# Designing a minibinder against an SDR family oxidoreductase

The target was an SDR family NAD(P)-dependent oxidoreductase from Alphaproteobacteria.

Target sequence: MKDFSGKIAVVTGGGSGIGRALVQALTSEGCSVAMCDIREADMLETVRIAEKTAVQGVKITTFVADVAQEKETLAFRDHTGEQHETDHVHLLFNNAGIGGGGSMINTP

Starting binder: MSDAIVVNIIPDKKEIDKEEAKKKVKPGPALAKLKGESEGVRNIFVIAKNGKFRIIEIKDDGKVIYQDYIPLEELLEFLKELAAEN

Here is the predicted structure of the unmutated complex.
């Protein structure tokens, strides 16, 4: 892909640190973002920051999930597909997975 | 549709071995493939330190090569170029 216009990215751990920076940078380049984190308030702060620089028409969504819990990861996936009206995403930033073992990309 | 790129971000903590971290993050299409049939997934591993990123490259002979740390903007450009190689 030559740019992020019209693309959809998933960011785990989007409520702080690197994840927050990722959400802001991706949306400023025209990428829609679905993020998850364990704290809703942290994600809402990321949304406030990202909306100031987001390209018109991008969608930013949040979902409370602990990605170490497979059921919560699957719920996040389903929510993302519904909210962004898609059956796949172009980018996945697995930012929250080190402490949780990265289970969201392990197919049962 | 183009292959999805999974970027696995590993924090640079003194307690975390890079090889151990890669074992904990497994390739797979779970979030990259929300519904429908499986398609290719390309996994990239990066180490994050002080707001910068080092891409971990594994050569065909199993040798691990670490690049210099780059800012987020350059990481994103790398990902665009990587996807364009399809």

All structures and changes in binding were predicted by a model, not measured at the bench.

## The loops and the second helix

Step 1 changed binder Pro11 to Lys, Pro29 to Lys and Leu34 to Ile. It scored level with the starting design, which remained the baseline, the design on which new mutations were tried. In a shifted pose, Lys11 traded proline's contact with target Ile98 for packing against target Ile18 and a hydrogen bond to the target's Asn95 backbone. Ile34 touched target His88 and Val89 but lost leucine's contacts with target Arg77, Thr86 and Asp87. Position 29 stayed unengaged, so a gain at one loop may have offset a loss at the other.

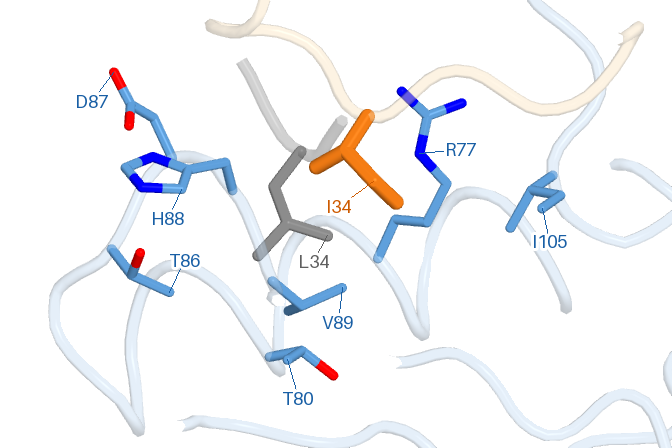
Binder Leu34 to Ile, with the old side chain gray, the new one orange and target residues, including Arg77, Asp87 and His88, blue. In every panel, a dashed line is a polar contact in that particular model; the text counts only contacts that most of the models share.

Step 2 combined binder Met1 to His, Pro11 to Lys and Ala30 to Lys. Predicted binding was stronger, and all three mutations entered the baseline. Lys11 again left target Ile98 for Ile18, now also packing against target Asn95 and hydrogen bonding to its side chain and backbone. Unlike proline, lysine offers a long arm tipped with a hydrogen bond donor. His1 gave up contacts with target His88 and His90, and Lys30 lost alanine's faint touch on target Arg77. Lys11 was therefore the likeliest contributor, though it was never tested alone.

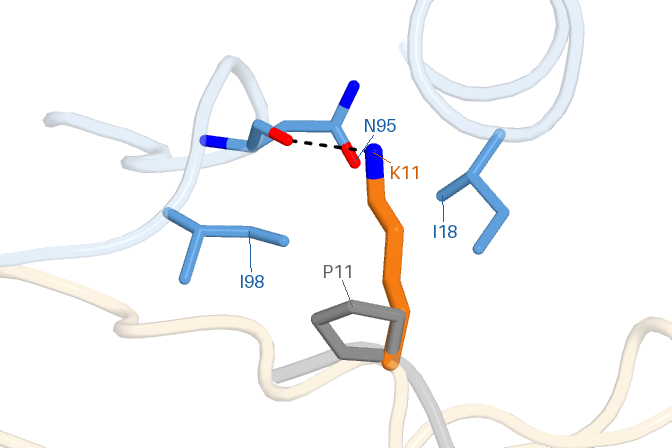
Binder Pro11 to Lys beside target Ile18, Asn95 and Ile98.

In step 3, binder Val41 to Gln, Leu76 to Thr and Lys80 to Asp together scored far below the baseline. The model could not place this binder reliably. Val41 had no regular partner, but Leu76 had rested against target Phe4 and Ala25, and Lys80 had formed a salt bridge with target Glu29. Threonine offers less nonpolar surface, and aspartate would put a negative charge near target Glu29 and Asp3, so either could have hurt.

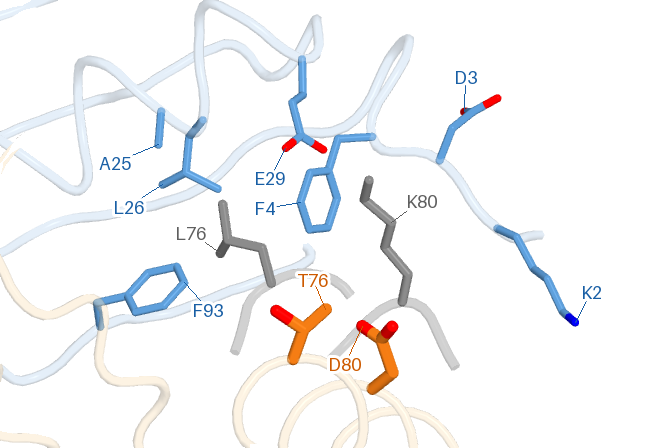
Binder Lys80 to Asp and Leu76 to Thr, overlaid on the earlier pose near target Phe4, Ala25 and Glu29.

## The first strand and the two helices

Step 4 changed binder Ile5 to Val, Val7 to Tyr and Leu76 to Val. By the model, this design was far less likely to bind, and its placement was uncertain. Binder Ile5 and Val7 had paired, backbone to backbone, with target His90, Leu92 and Asn94, while their side chains met target Leu91 and Phe93. Tyrosine may have crowded this pairing, and the shorter valines may have left gaps.

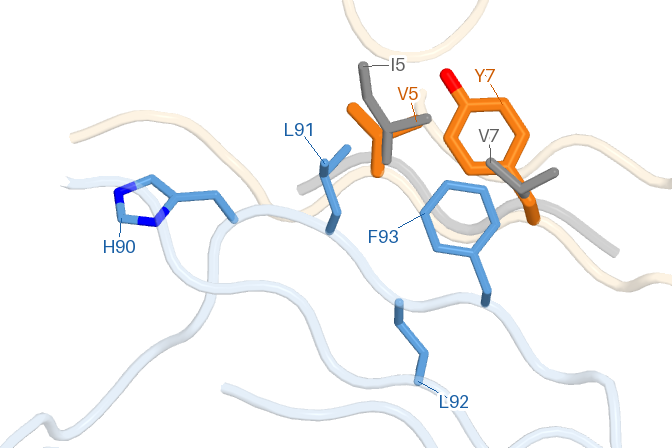
Binder Val7 to Tyr and Ile5 to Val alongside target His90, Leu91, Leu92 and Phe93.

Step 5 made a single binder mutation, Lys24 to Tyr, which scored above the baseline and was kept. Lysine had made no lasting contact, whereas Tyr24 hydrogen bonded to target Asn94. That bond used the binder's backbone, so it did not directly explain the preference for tyrosine. The ring may have helped settle the first helix.

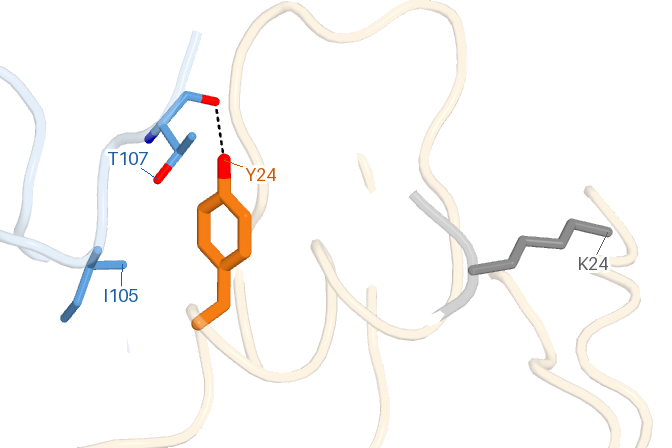
Binder Lys24 to Tyr near target Ile105 and Thr107, with the old binder overlaid on the new pose.

With binder Val7 to Leu, Ile9 to Thr and Leu76 to Ser in step 6, predicted binding became much weaker. The binder docked differently. Position 7 lost its strand pairing, and position 9 left target Ile18, Asn94 and Asn95. Ser76 hydrogen bonded to target Glu29 instead of covering target Phe4 and Ala25, probably a poor exchange because water competes for exposed hydrogen bonds.

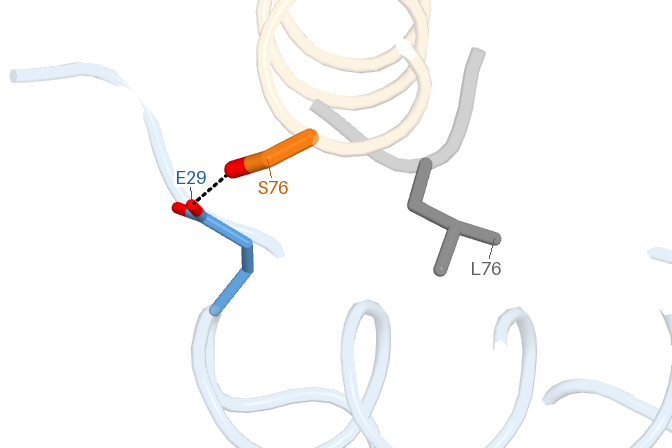
Binder Leu76 to Ser near target Glu29, with the old binder overlaid on the new pose.

Step 7 brought binder Val7 to Ser, Ala48 to Met and Leu76 to Val, and scored far below the baseline. No dependable pose emerged. Ala48 had only grazed target Ile18, leaving methionine's effect unclear. Serine and valine plausibly removed nonpolar surface that had covered target Phe93 and Phe4, respectively.

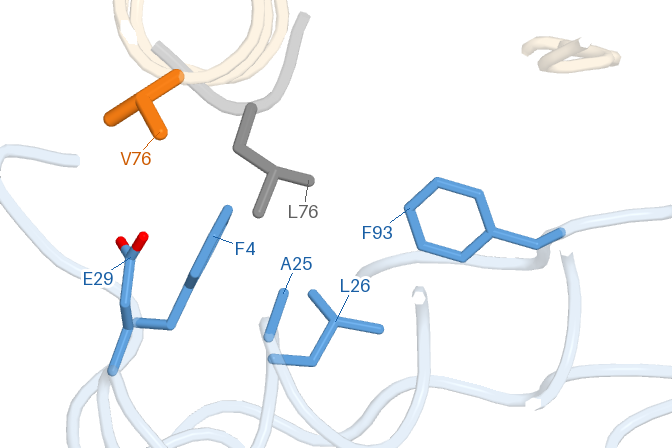
Binder Leu76 to Val, overlaid on the earlier pose near target Phe4, Ala25 and Phe93.

Step 8 changed binder Pro27 to Tyr, Phe53 to Met and Lys80 to Met, which weakened predicted binding. Tyr27 packed against target Asn94 and Ile98, where proline had only brushed the surface, and Met53 preserved the contact with target Ile18. Met80 still touched target Phe4 but, being uncharged, lost the salt bridge to target Glu29. Binder Lys11 also lost its packing and Tyr24 its hydrogen bond. These losses may have outweighed the new contacts.

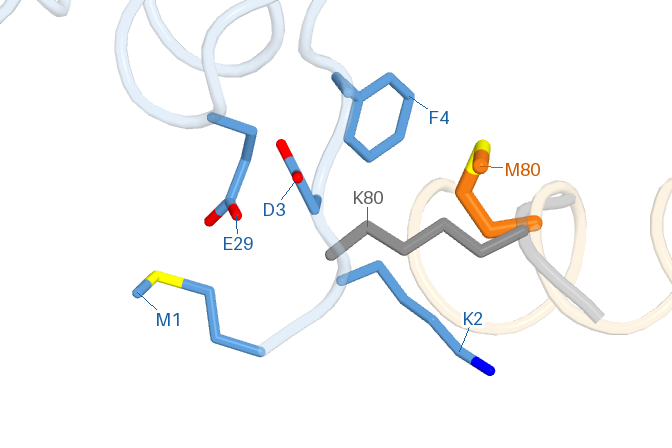
Binder Lys80 to Met beside target Lys2, Asp3, Phe4 and Glu29.

Binder Ile5 to Phe, Asn8 to Gln and Leu34 to Ser made up step 9, and the model found binding far less likely. Phe5 kept the strand pairing, and Gln8 still hydrogen bonded to target Asn94. Ser34, however, lost leucine's whole site, formed by target Arg77, Thr80 and the loop from Thr86 to Val89. The pose shifted and the binder's first helix shed contacts, suggesting that a small polar residue could not anchor this region.

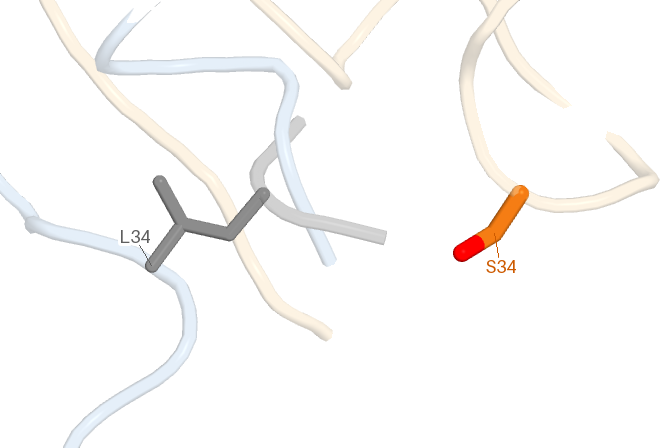
Binder Leu34 to Ser, with the old binder overlaid on the new pose.

Step 10 changed binder Ile5 to Leu, Lys13 to Phe and Leu79 to Arg. Predicted binding was far weaker, with no trustworthy pose to inspect. Lys13 had been unengaged, while Ile5 had leaned on target Leu91 and Leu79 on target Phe93. Pushing arginine's charge into that nonpolar patch was a plausible cause, though the altered shape at position 5 could have contributed.

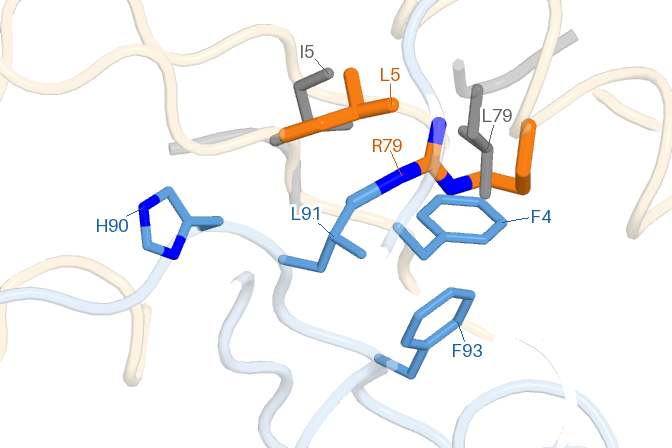
Binder Ile5 to Leu and Leu79 to Arg near target Phe4, Leu91 and Phe93.

Step 11, with binder Ile5 to Thr, Leu72 to Phe and Glu81 to Ala, scored far below the baseline. Thr5 retained the strand contacts, Phe72 added target Ala25 to leucine's partners Ala21 and Leu22, and position 81 stayed out of contact. Yet the pose shifted, loosening binder Lys11 from target Asn95 and parting binder Leu76 from target Phe4. The larger ring may have acted as a wedge, gaining contact locally at a cost elsewhere.

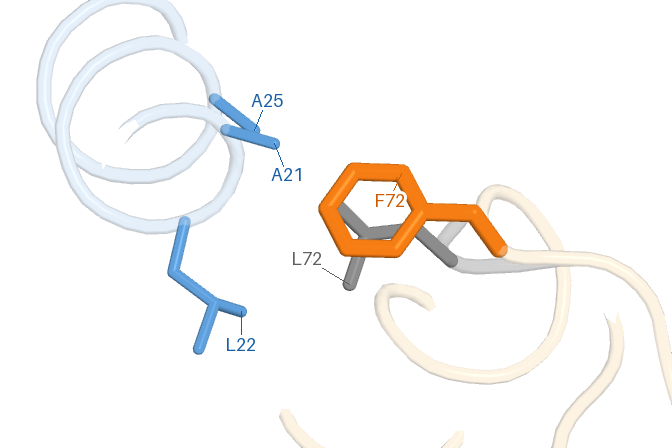
Binder Leu72 to Phe against target Ala21, Leu22 and Ala25.

## Around target Ile18 and Asn95

Step 12 changed binder Lys11 to Leu, Glu20 to Asp and Leu76 to Lys. The variant was much less likely to bind, by the model. Leucine's side chain cannot hydrogen bond, and Leu11 lost the bonds to target Asn95, only skimming target Ile18 and Gly100. Lys76 left target Phe4 and Ala25 and scarcely reached target Glu29, while position 20 remained unengaged. Binder Phe53 and Leu72 lost packing too. The likely trouble was a nonpolar residue at a polar site combined with a charge at a nonpolar one.

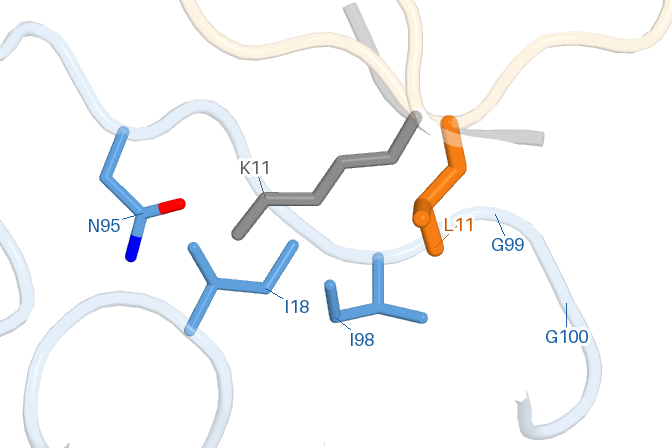
Binder Lys11 to Leu near target Ile18, Asn95 and Gly100.

In step 13, binder His1 to Leu, Lys11 to Arg and Lys23 to Arg gave weaker predicted binding. Arg11 still reached target Ile18 and the Asn95 backbone, but lost lysine's packing and side-chain bond with that asparagine. Position 1 still grazed target His88, position 23 lost a faint touch on target Thr107, and binder Leu31 left target Phe76 and Arg77. Despite sharing lysine's charge, arginine's broad, flat tip may have fitted less well.

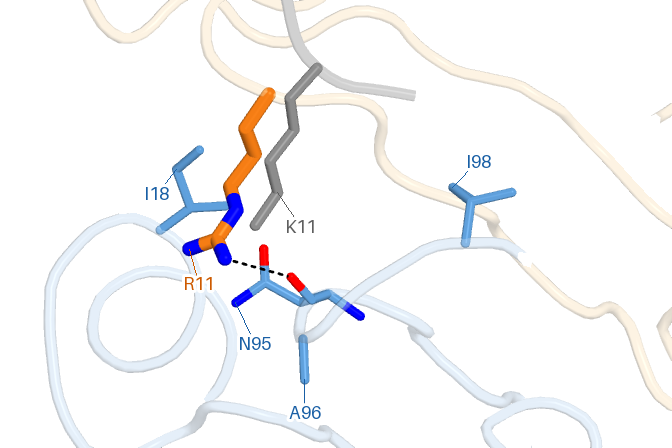
Binder Lys11 to Arg beside target Ile18, Asn95 and Ile98.

## The first helix and its neighbors

Step 14 changed only binder Leu34 to Asn, and it scored below the baseline. Asparagine is close to leucine in size but polar, and it lost the site between target Arg77 and the loop around target His88. As with serine in step 9, the pose shifted, breaking binder Tyr24's hydrogen bond and a salt bridge that binder Lys30 had by then formed with target Glu70. Since isoleucine had been tolerated in step 1, nonpolar character seemed to matter here.

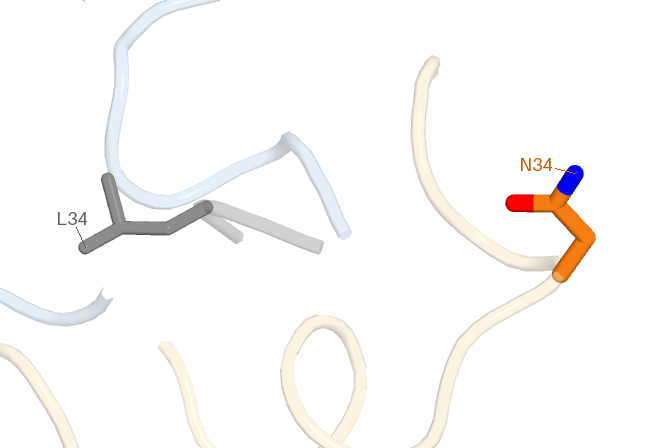
Binder Leu34 to Asn, with the old binder overlaid on the new pose.

Binder Leu31 to Glu, alone in step 15, made predicted binding far weaker. Leucine had nestled among target Thr73, Phe76, Arg77 and Leu92, and glutamate held none of them. The binder shifted, and its Tyr24, Lys30 and Leu34 lost contacts as well. Burying a charge in this pocket was probably too costly, even with target Arg77 nearby.

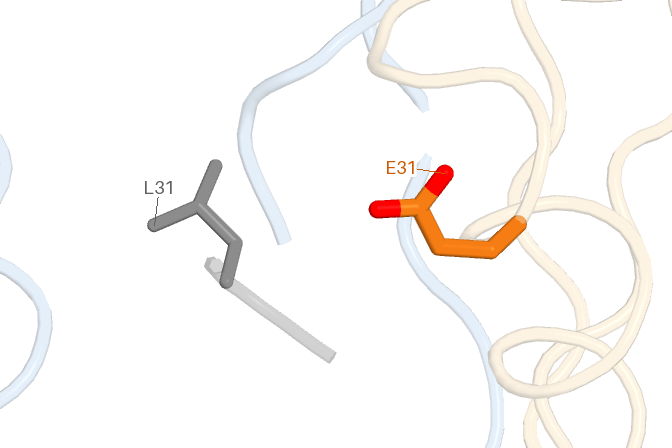
Binder Leu31 to Glu, with the old binder overlaid on the new pose.

Step 16 changed binder Pro27 to Leu, Glu37 to Lys and Glu39 to Gln. It scored far above the baseline, and all three mutations were carried forward. Leu27 packed against target Asn94, which proline had hardly reached. Neither glutamate had held a partner, but Lys37 formed a salt bridge with target Asp87, and Gln39 lay against target His88 and hydrogen bonded to the target's Val89 backbone. Binder Ala4 and Lys35 gained contacts, while Leu34 gave some up. Replacing acids with a positive charge and a hydrogen bond donor probably suited this acidic target loop, although no mutation could be credited separately.

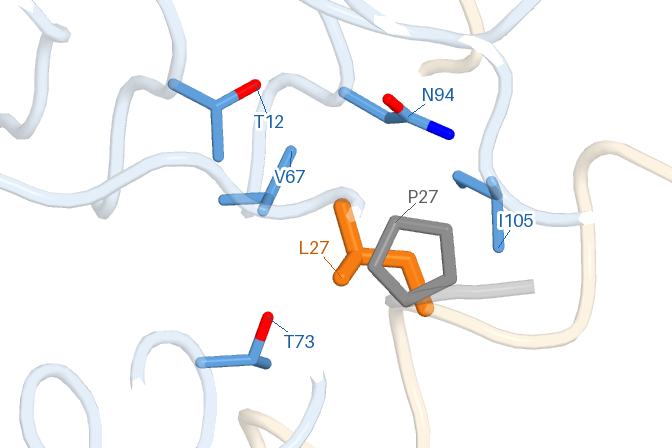
Binder Pro27 to Leu among target Val67, Thr73, Asn94 and Ile105.

Step 17 introduced binder Val7 to Arg, and by the model binding became far less likely. The backbone bonds to target Leu92 and Asn94 and the packing against target Phe93 disappeared as the binder adopted a different pose. This isolated a position that had previously changed only alongside others. With the tyrosine, leucine and serine variants, it suggested a site suited to valine's compact, nonpolar, strand-favoring shape.

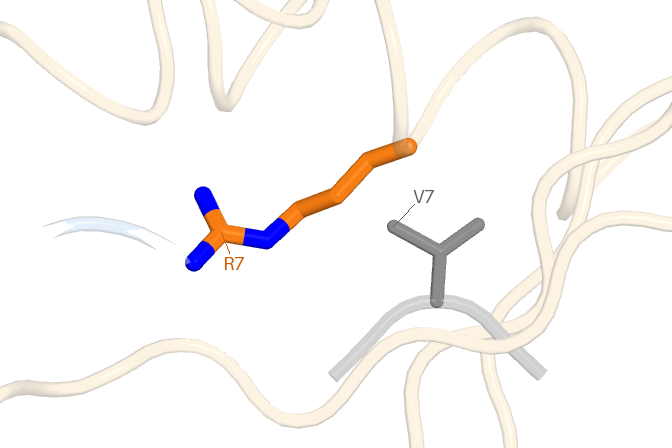
Binder Val7 to Arg, with the old binder overlaid on the new pose.

Step 18 combined binder Lys30 to Arg, Leu31 to Pro and Glu77 to Tyr, and scored far below the baseline. In the shifted pose, Arg30 lacked the salt bridge to target Glu70, and Pro31 vacated leucine's pocket. Tyr77 removed a like-charge pairing with target Glu29 but found no partner. Proline tends to disrupt helices, and step 15 had shown that position 31 was sensitive, making it the leading suspect.

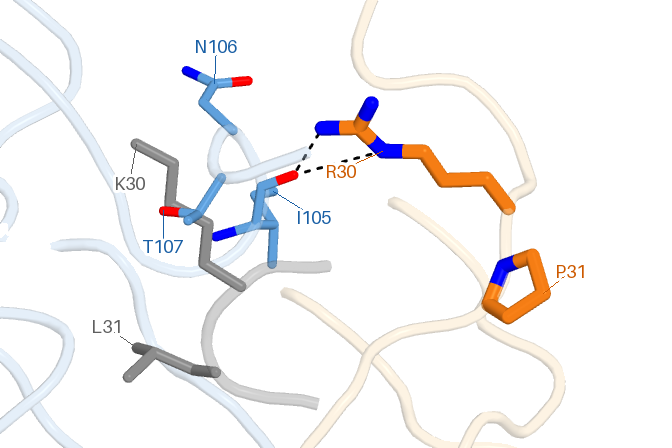
Binder Leu31 to Pro and Lys30 to Arg near target Ile105, Asn106 and Thr107, with the old binder overlaid on the new pose.

## The interface as a whole

The best design came from step 16, with a confidently modelled interface and far stronger predicted binding than the start. It carried Met1 to His, Pro11 to Lys, Lys24 to Tyr, Pro27 to Leu, Ala30 to Lys, Glu37 to Lys and Glu39 to Gln.

Final binder: HSDAIVVNIIKDKKEIDKEEAKKYVKLGPKLAKLKGKSQGVRNIFVIAKNGKFRIIEIKDDGKVIYQDYIPLEELLEFLKELAAEN

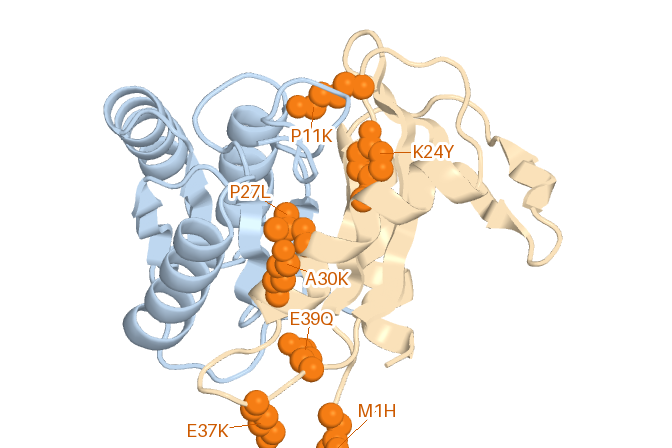
The final complex, with the target pale blue, the binder pale orange and side chains that differ from the start as orange spheres.

The predictions favored a binder strand paired with the target from His90 to Asn94, presenting branched nonpolar side chains at Ile5, Val7 and Ile9. Beside it, they favored binder Leu31 in the pocket by target Phe76 and a nonpolar residue at position 34. Single mutations supported positions 7, 31 and 34 most directly. Binder Leu72, Leu76 and Leu79 covered target Ala21, Phe4 and Phe93, and every variant that replaced one scored far lower, though always with other mutations present.

Around this core, the model favored matched polar partners: binder Lys11 with target Asn95, binder Gln39 with the target's Val89 backbone, and binder Lys30, Lys37 and Lys80 with target Glu70, Asp87 and Glu29, respectively. Binder Tyr24 and Leu27 added contact at target Asn94. The predictions argued against placing charges or small polar groups at the nonpolar anchors, resizing side chains in the closely packed core, putting proline at position 31, or giving up the lysines that met the target's polar rim.